The target is a uroporphyrinogen decarboxylase (URO-D) domain-containing protein from Exiguobacterium, possibly just one domain of it. The site was a set of strands with neighbouring loops and a short stretch of helix, addressed by an 82-residue, three-helix minibinder.

Target sequence: MSETLERYPPDQFMIPCHLIGKNFSPRVASEKTGIRFYTQTEVGEMERIGKQIATHGHASFEPPMEFQQMENPYIGLFWMVDTLTEHIDTLRSCGADHIYIDLGVIYYGDLKLGFDPDFLMKLANLKIEFWISGYEEKGENS

Starting binder: EERVFRLTDYDLIRALQLFDRFDYEAETFGFSSEYADLVRRLEDLLDLLVEVRDDEGEAASLFEEAHEVIVELFRVRREELQ

This is the structural model for those sequences.
């Protein structure tokens, strides 16, 4: 008798890296690193939400979209850590005082994550925060 | 019917950052009007949430609604990426 289980949709990863700093200039950081930020705000610009003048520069980037379409959702995360390893010193020199990854996991049923020691060591060497945010997909009325 | 929300500054920051990503996708990748409408709705909810964030009852209710929109955005996004 085979072990055939009802399958859920595969988990979806969203892998933003967020950069914040009182003296951080996303424009300068992008020019020096080649990183394209999908959102960026310079000190003194108006925030989109709340209409407040930004007291800190902030920016975000994510792995290329094609990694989000791959069967192995961890590939984009490996890319992010490798990319940060290459550029972290430059990003900090541009005023990014707080850098973190917020791994978003969109899941159905149980959330299950695993990280190997080599990945954890690379992440620790960056000296950044690593957040995990889970978003449960639900049926119509679960 | 049981729902329990506790709003923190962390929750608000995370929701604002998700909005930035969704808004970028709506403008850049030509996702559906359904997706764009949900992004606009999320923007409106977050504007209100920032305004009333110190009123725990109103803030919690608004954040629950925003969270539902975020989850729906993820569902629509999965289809857009196929």
């Amino acid at each position: 008798m085979s072990e055939t289980l009802e399958r859920y949709p595969p988990d979806q990863f969203m892998i933003p890296c967020h950069l914040i700093g009182k003296n951080f200039s996303p424009r300068v950081a992008s020019e020096k690193t080649g990183i394209r930020f999908y959102t960026q705000t310079e000190v003194g610009e108006m925030e989109r939400i709340g209409k407040q003048i930004a007291t800190h520069g902030h920016a975000s980037f994510e792995p290329p979209m094609e990694f989000q379409q791959m069967e192995n959702p961890y590939i984009g995360l490996f890319w992010m850590v490798d990319t940060l390893t290459e550029h972290i010193d430059t990003l900090r020199s541009c005023g990014a005082d707080h850098i973190y990854i917020d791994l978003g996991v969109i899941y159905y049923g149980d959330l299950k994550l695993g990280f190997d020691p080599d990945f954890l060591m690379k992440l620790a060497n960056l000296k950044i925060e690593f957040w995990i945010s889970g978003y449960e997909e639900k049926g119509e009325n679960s | 019917e049981e729902r329990v929300f506790r709003l923190t500054d962390y929750d608000l920051i995370r929701a604002l950052q998700l909005f930035d990503r969704f808004d970028y996708e709506a403008e850049t990748f030509g996702f559906s009007s359904e997706y764009a409408d949900l992004v606009r709705r999320l923007e409106d909810l977050l504007d209100l949430l920032v305004e009333v964030r110190d009123d725990e009852g109103e803030a919690a209710s608004l954040f629950e609604e925003a969270h539902e929109v975020i989850v729906e955005l993820f569902r629509v996004r999965r289809e857009e990426l196929q």

Binder helix 1 made most of the contacts, reaching target H18, Y38, Y100 and W131. Helix 2 met the target's R48–G50 loop, and helix 3 lay against its M14, I106 and Y135. Every structure and binding effect described here was computed, not measured. Each step applied swaps to the template, the best design so far, which was initially the starting binder.

## Step 1: R75Y+L81I

R75Y+L81I, both in helix 3, was predicted to leave the complex about as stable as before. Position 75 only grazed target E137 with either side chain. I81 gave up leucine's packing on target M65 and made a backbone hydrogen bond to Q69, perhaps an even trade.

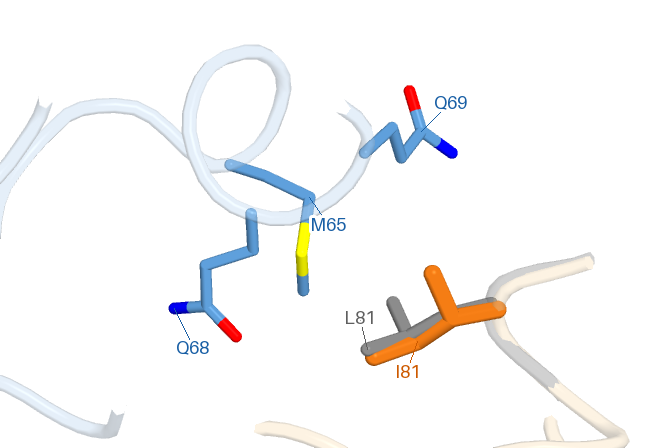
L81I near target M65, Q68 and Q69, with the old side chain gray, the new one orange and target residues blue. Only one of the repeated predictions is pictured each time, with dashes for its possible hydrogen bonds; the text goes by what most predictions agree on, which may be fewer bonds.

## Step 2: R14T+E43Y

Combining R14T in helix 1 with E43Y in helix 2 made no real difference to predicted stability. The short threonine lost arginine's hydrogen bond to target S133. Y43 still packed on target I49 but could not form glutamate's salt bridge to R48. Binder D20 paired with R48 instead, which may have compensated.

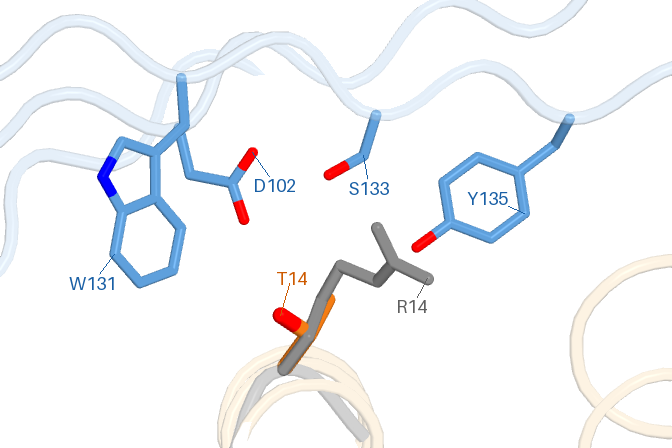
R14T beside target D102, W131, S133 and Y135.

## Step 3: F19R

F19R, in helix 1, was predicted to destabilize the complex. The phenylalanine had packed on target R48 and I49, whereas arginine put a positive charge beside R48. Binder D23 also lost its salt bridge to R48, although D20 gained one. Lost packing and charge repulsion were the likely costs.

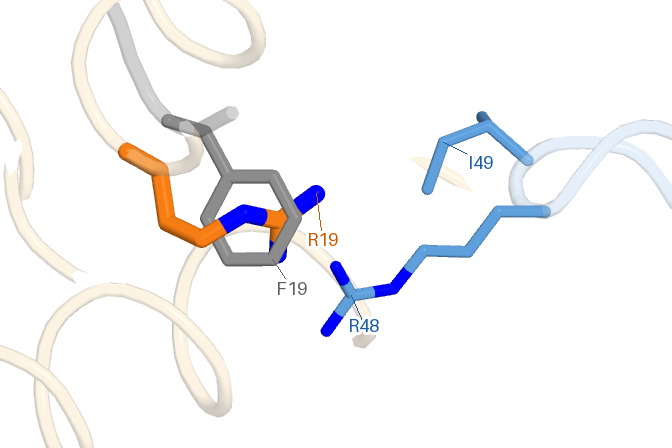
F19R next to target R48 and I49.

## Step 4: A60V

With A60V in helix 3, predicted stability hardly moved. Neither side chain made steady contact with the target, so the added bulk had nothing there to act on.

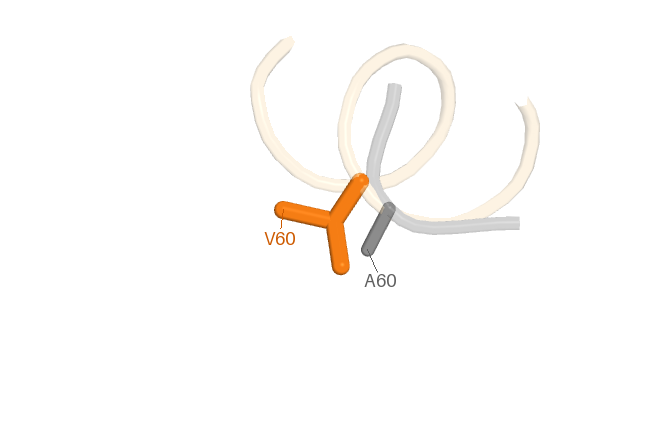
A60V, with no target residue close enough to draw.

## Step 5: Q17E

The helix 1 swap Q17E came out neutral in the prediction. Glutamate kept glutamine's hydrogen bonds to target H18 and Y100 and its packing on H18. It also brought a negative charge near target D102, apparently at little net cost.

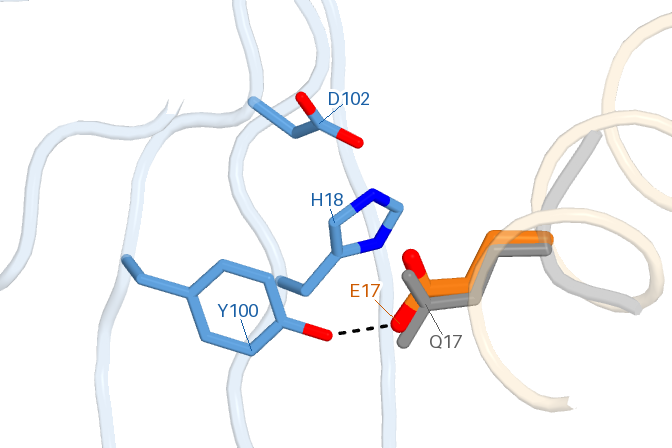
Q17E among target H18, Y100 and D102.

## Step 6: E43R+R78F

E43R in helix 2 plus R78F in helix 3 was predicted to destabilize the complex. No reliable binding pose emerged, so the new contacts were unknown. In the template, E43 had paired with target R48, while R78 had paired with target E137 and hydrogen-bonded to the P10 backbone. Charge reversal beside R48 was a plausible culprit, but neither swap was tested alone.

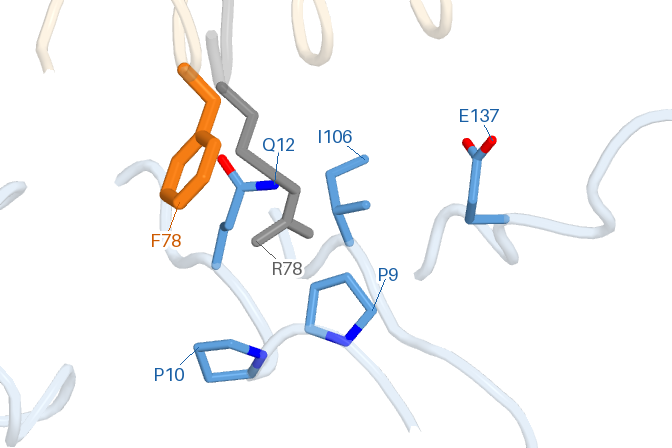
R78F with target P9, P10, Q12, I106 and E137.

## Step 7: R75K

Predicted stability was essentially unchanged by R75K in helix 3. Arginine had only brushed target E137 and K138, and lysine brushed K138. As in step 1, this position looked peripheral.

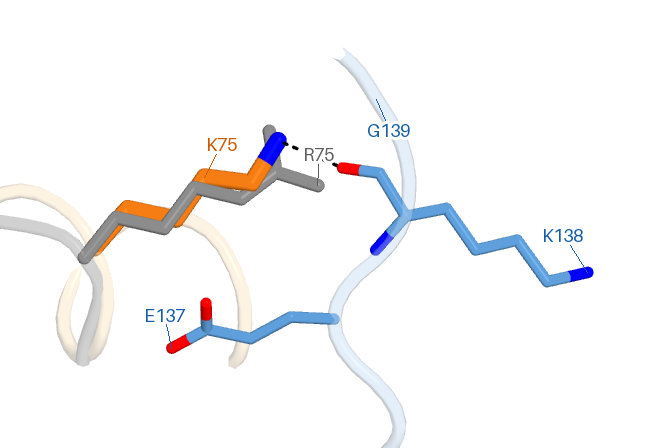
R75K near target E137, K138 and G139.

## Step 8: Q17S+R77Q

Together, Q17S in helix 1 and R77Q in helix 3 destabilized the modelled complex. Serine hydrogen-bonded to target H18 and S60 but no longer reached Y100. R77 had hydrogen-bonded to target Q12 and Q68 and packed on M14, whereas glutamine held no steady contact. Either shortening could have been responsible.

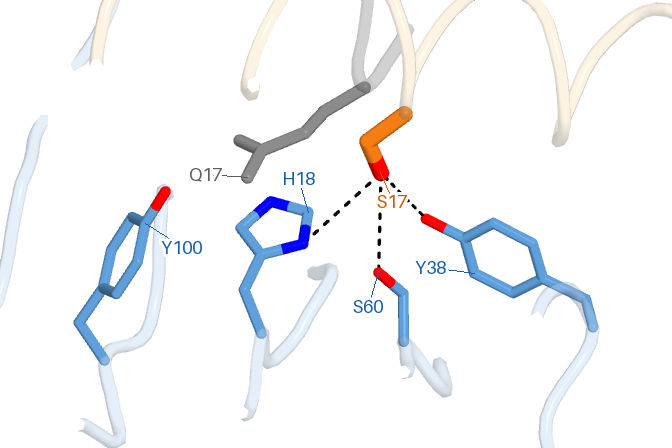
Q17S with target H18, Y38, S60 and Y100.

## Step 9: F74M+R78K

F74M+R78K, in helix 3, was predicted neither to stabilize nor to destabilize the complex. Methionine covered the same hydrophobic patch as phenylalanine, target M14, I106 and Y135. Lysine lost arginine's links to target P10 and E137 and only skimmed Q12, suggesting that those links were dispensable here. The starting binder remained the template.

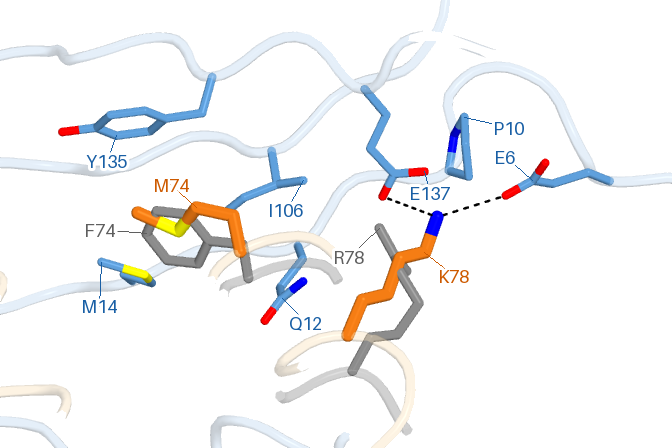
F74M and R78K by target Q12, M14, I106, Y135 and E137.

## Step 10: L18V+F19M

The prediction for L18V+F19M, neighbours in helix 1, was a less stable complex. Valine fell short of target Y135, where leucine had packed, while methionine still lay on target R48 and I49. The binder shifted, losing contacts with target W131, S133 and H18 and moving toward I20 and H56. L18 may have helped seat the helix, though the swaps were not separated.

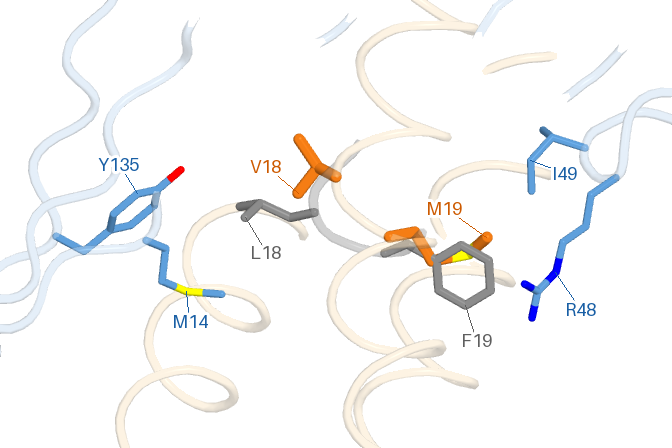
L18V and F19M with target M14, R48, I49 and Y135.

## Step 11: F22Y+L81A

F22Y in helix 1 with L81A in helix 3 was also predicted to destabilize the complex. Tyrosine gained packing on target M14, where phenylalanine had no steady contact, and the small alanine lost leucine's hold on target M65. The binder slid much as in step 10, again giving up contacts with target W131, S133 and H18. The new packing evidently did not make up for this.

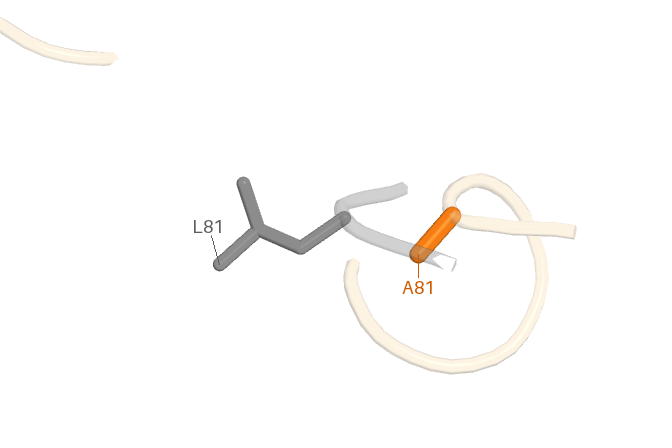
L81A, with the old binder laid onto the new pose and no target residue close enough to draw.

## Step 12: Q17N

Q17N, in helix 1, was predicted to stabilize the complex and became the template. Asparagine, one methylene shorter than glutamine, kept the hydrogen bonds to target H18 and Y100 and the packing on H18. Binder I13 also gained packing on target W131. The shorter amide may have let the helix settle closer while still reaching Y100, which serine had not.

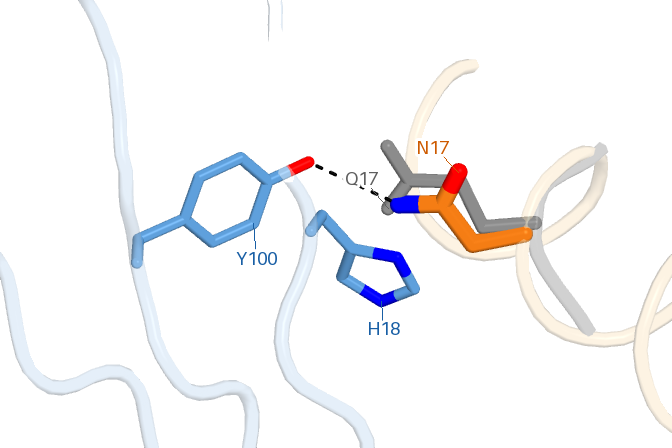
Q17N beside target H18 and Y100.

## Step 13: F22Y+Y24F

For F22Y+Y24F, both in helix 1, the prediction was a large destabilization. The variant could not be placed on the target with confidence. In the template, F22 had grazed target M14 and Y24 had packed on target Y38. The swaps only added one hydroxyl and removed another, and those contacts did not explain so large an effect.

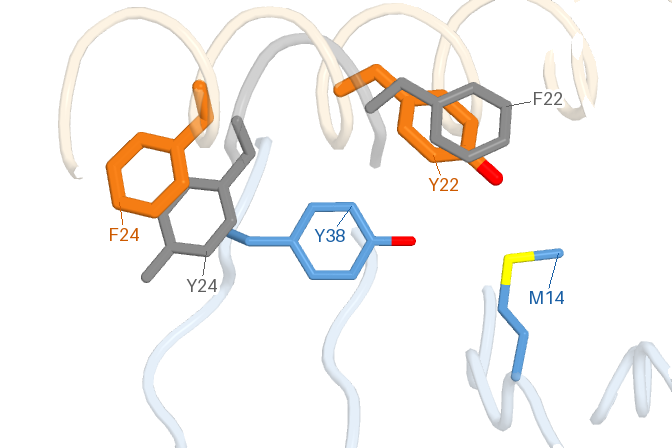
F22Y and Y24F with target M14 and Y38.

## Step 14: L46I+F74M

L46I in helix 2 plus F74M in helix 3 was predicted to destabilize the complex severely. Isoleucine kept the packing on target I49, but methionine left target Y135 and lay on Q12, M14 and I106. Binder L18 also lost Y135, N17 lost its hydrogen bond to Y100, and I13 came off W131. F74M had been tolerated in step 9, so the cause may have been the β-branched isoleucine in a helix, the combination, or the changed template.

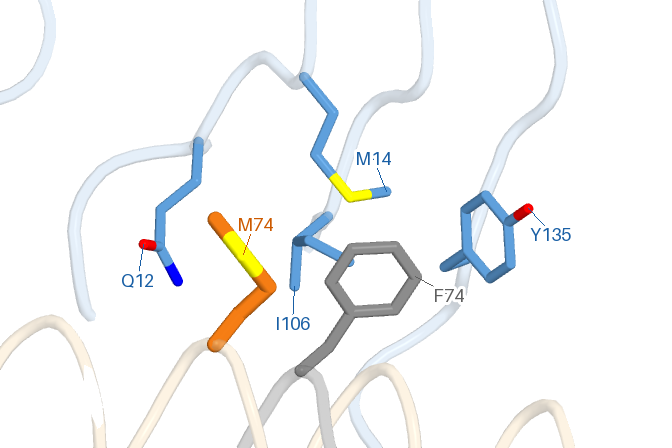
F74M among target Q12, M14, I106 and Y135.

## Step 15: F29R

F29R, in helix 1, had no appreciable effect on predicted stability. Phenylalanine had packed on target M65, and arginine made only glancing contact with it. That packing apparently contributed little.

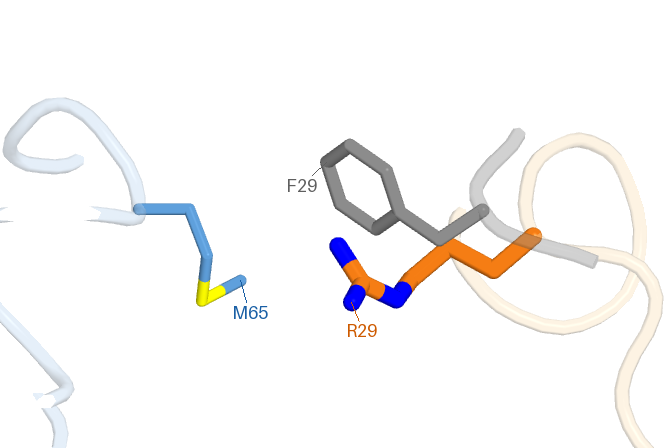
F29R near target M65.

## Step 16: Y10Q+F74L

Y10Q in helix 1 and F74L in helix 3 together stabilized the modelled complex, and both were carried forward. Glutamine packed on target W131 as tyrosine had, and leucine kept the whole target patch of M14, I106 and Y135. Neither spot seemed to need an aromatic ring. The contacts did not explain the gain, since binder H67 and I70 actually lost packing on Y135, and neither swap could be credited alone.

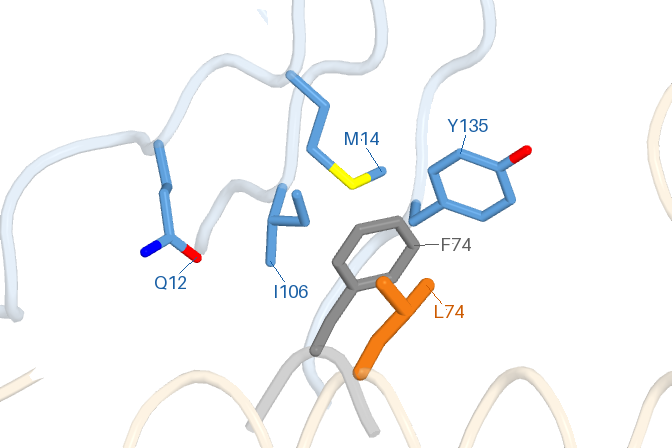
F74L against target Q12, M14, I106 and Y135.

## Step 17: D23V+Y35F

D23V in helix 1 with Y35F in helix 2 was predicted to stabilize the complex, giving a new template. Valine replaced aspartate's salt bridge to target R48 with packing, which arginine's long aliphatic stem can support. Position 35 had no steady target contact before or after. The valine was the more direct explanation, but an effect of F35 on the binder's own fold could not be excluded.

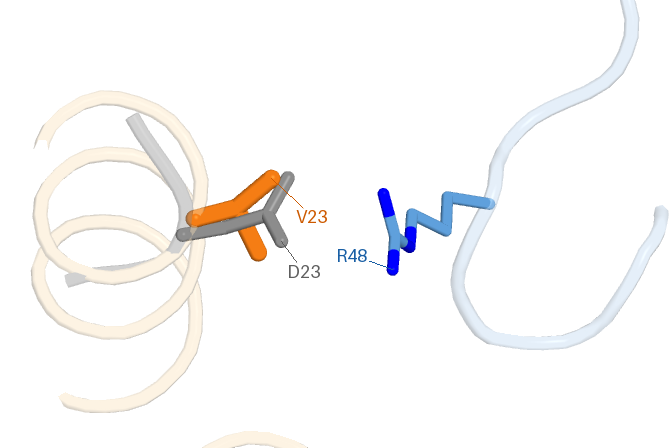
D23V beside target R48.

## Step 18: Q10L+Y24F

Predicted stability fell with Q10L+Y24F in helix 1. Leucine still packed on target W131 and phenylalanine on target Y38, while binder R77 lost its packing on target M14. The contacts offered little explanation. Y24F had now appeared in two destabilizing pairs, hinting that the hydroxyl mattered without proving it.

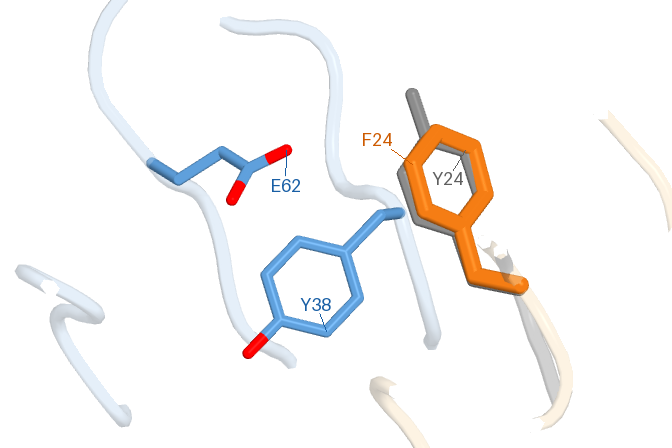
Y24F near target Y38 and E62.

## Step 19: D47N+L62V

D47N in helix 2 plus L62V in helix 3 left predicted stability level, so the template stayed. Asparagine kept the hydrogen bond to the target G50 backbone and added packing on I49, suggesting that no charge was needed there. Position 62 made no steady target contact with either side chain.

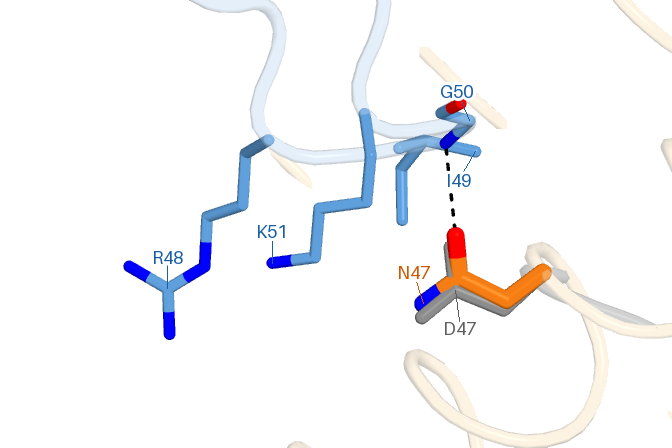
D47N by target R48, I49, G50 and K51.

## What the target wants

The best design came from step 17 and carried Y10Q+Q17N+D23V+Y35F+F74L. It was predicted to form a far more stable complex than the starting binder, with a confidently modelled interface.

Final binder: EERVFRLTDQDLIRALNLFDRFVYEAETFGFSSEFADLVRRLEDLLDLLVEVRDDEGEAASLFEEAHEVIVELLRVRREELQ

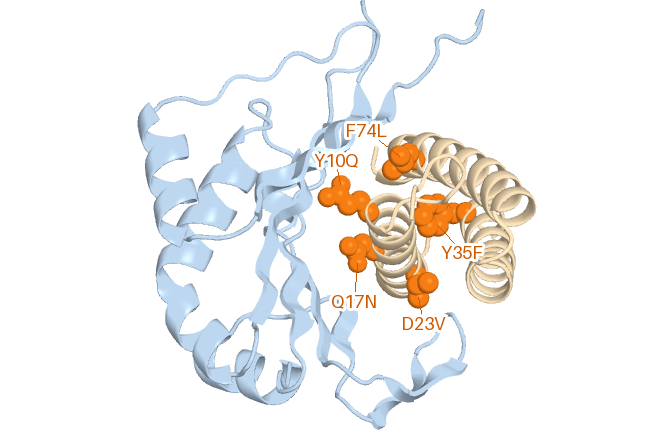
The final complex, with the target pale blue, the binder pale orange and side chains that differ from the start as orange spheres.

On the target's strands, the predictions favored a short amide at binder position 17, bridging target H18 and Y100. This was the only gain traced to a single swap. Around it, binder Q10 and I13 packed on target W131, R14 reached D102 and S133, and R21 paired with E62. Hydrophobic side chains suited the target patch of M14, I106 and Y135, with leucine at both binder positions 18 and 74 in the best design.

At the target's R48–I49 loop, the predictions favored nonpolar packing from binder L16, F19, V23 and L46, with the acids E27 and E43 pairing with R48. Binder position 47 could hydrogen-bond to the G50 backbone as either an acid or an amide, and positions 29, 60, 62 and 75 tolerated the swaps tried.

The clearest thing to avoid was positive charge beside target R48. Evidence from paired swaps also argued for keeping binder L18, F22, Y24, L46 and R77, and against changes that pulled helix 1 away from target H18, Y100 and W131.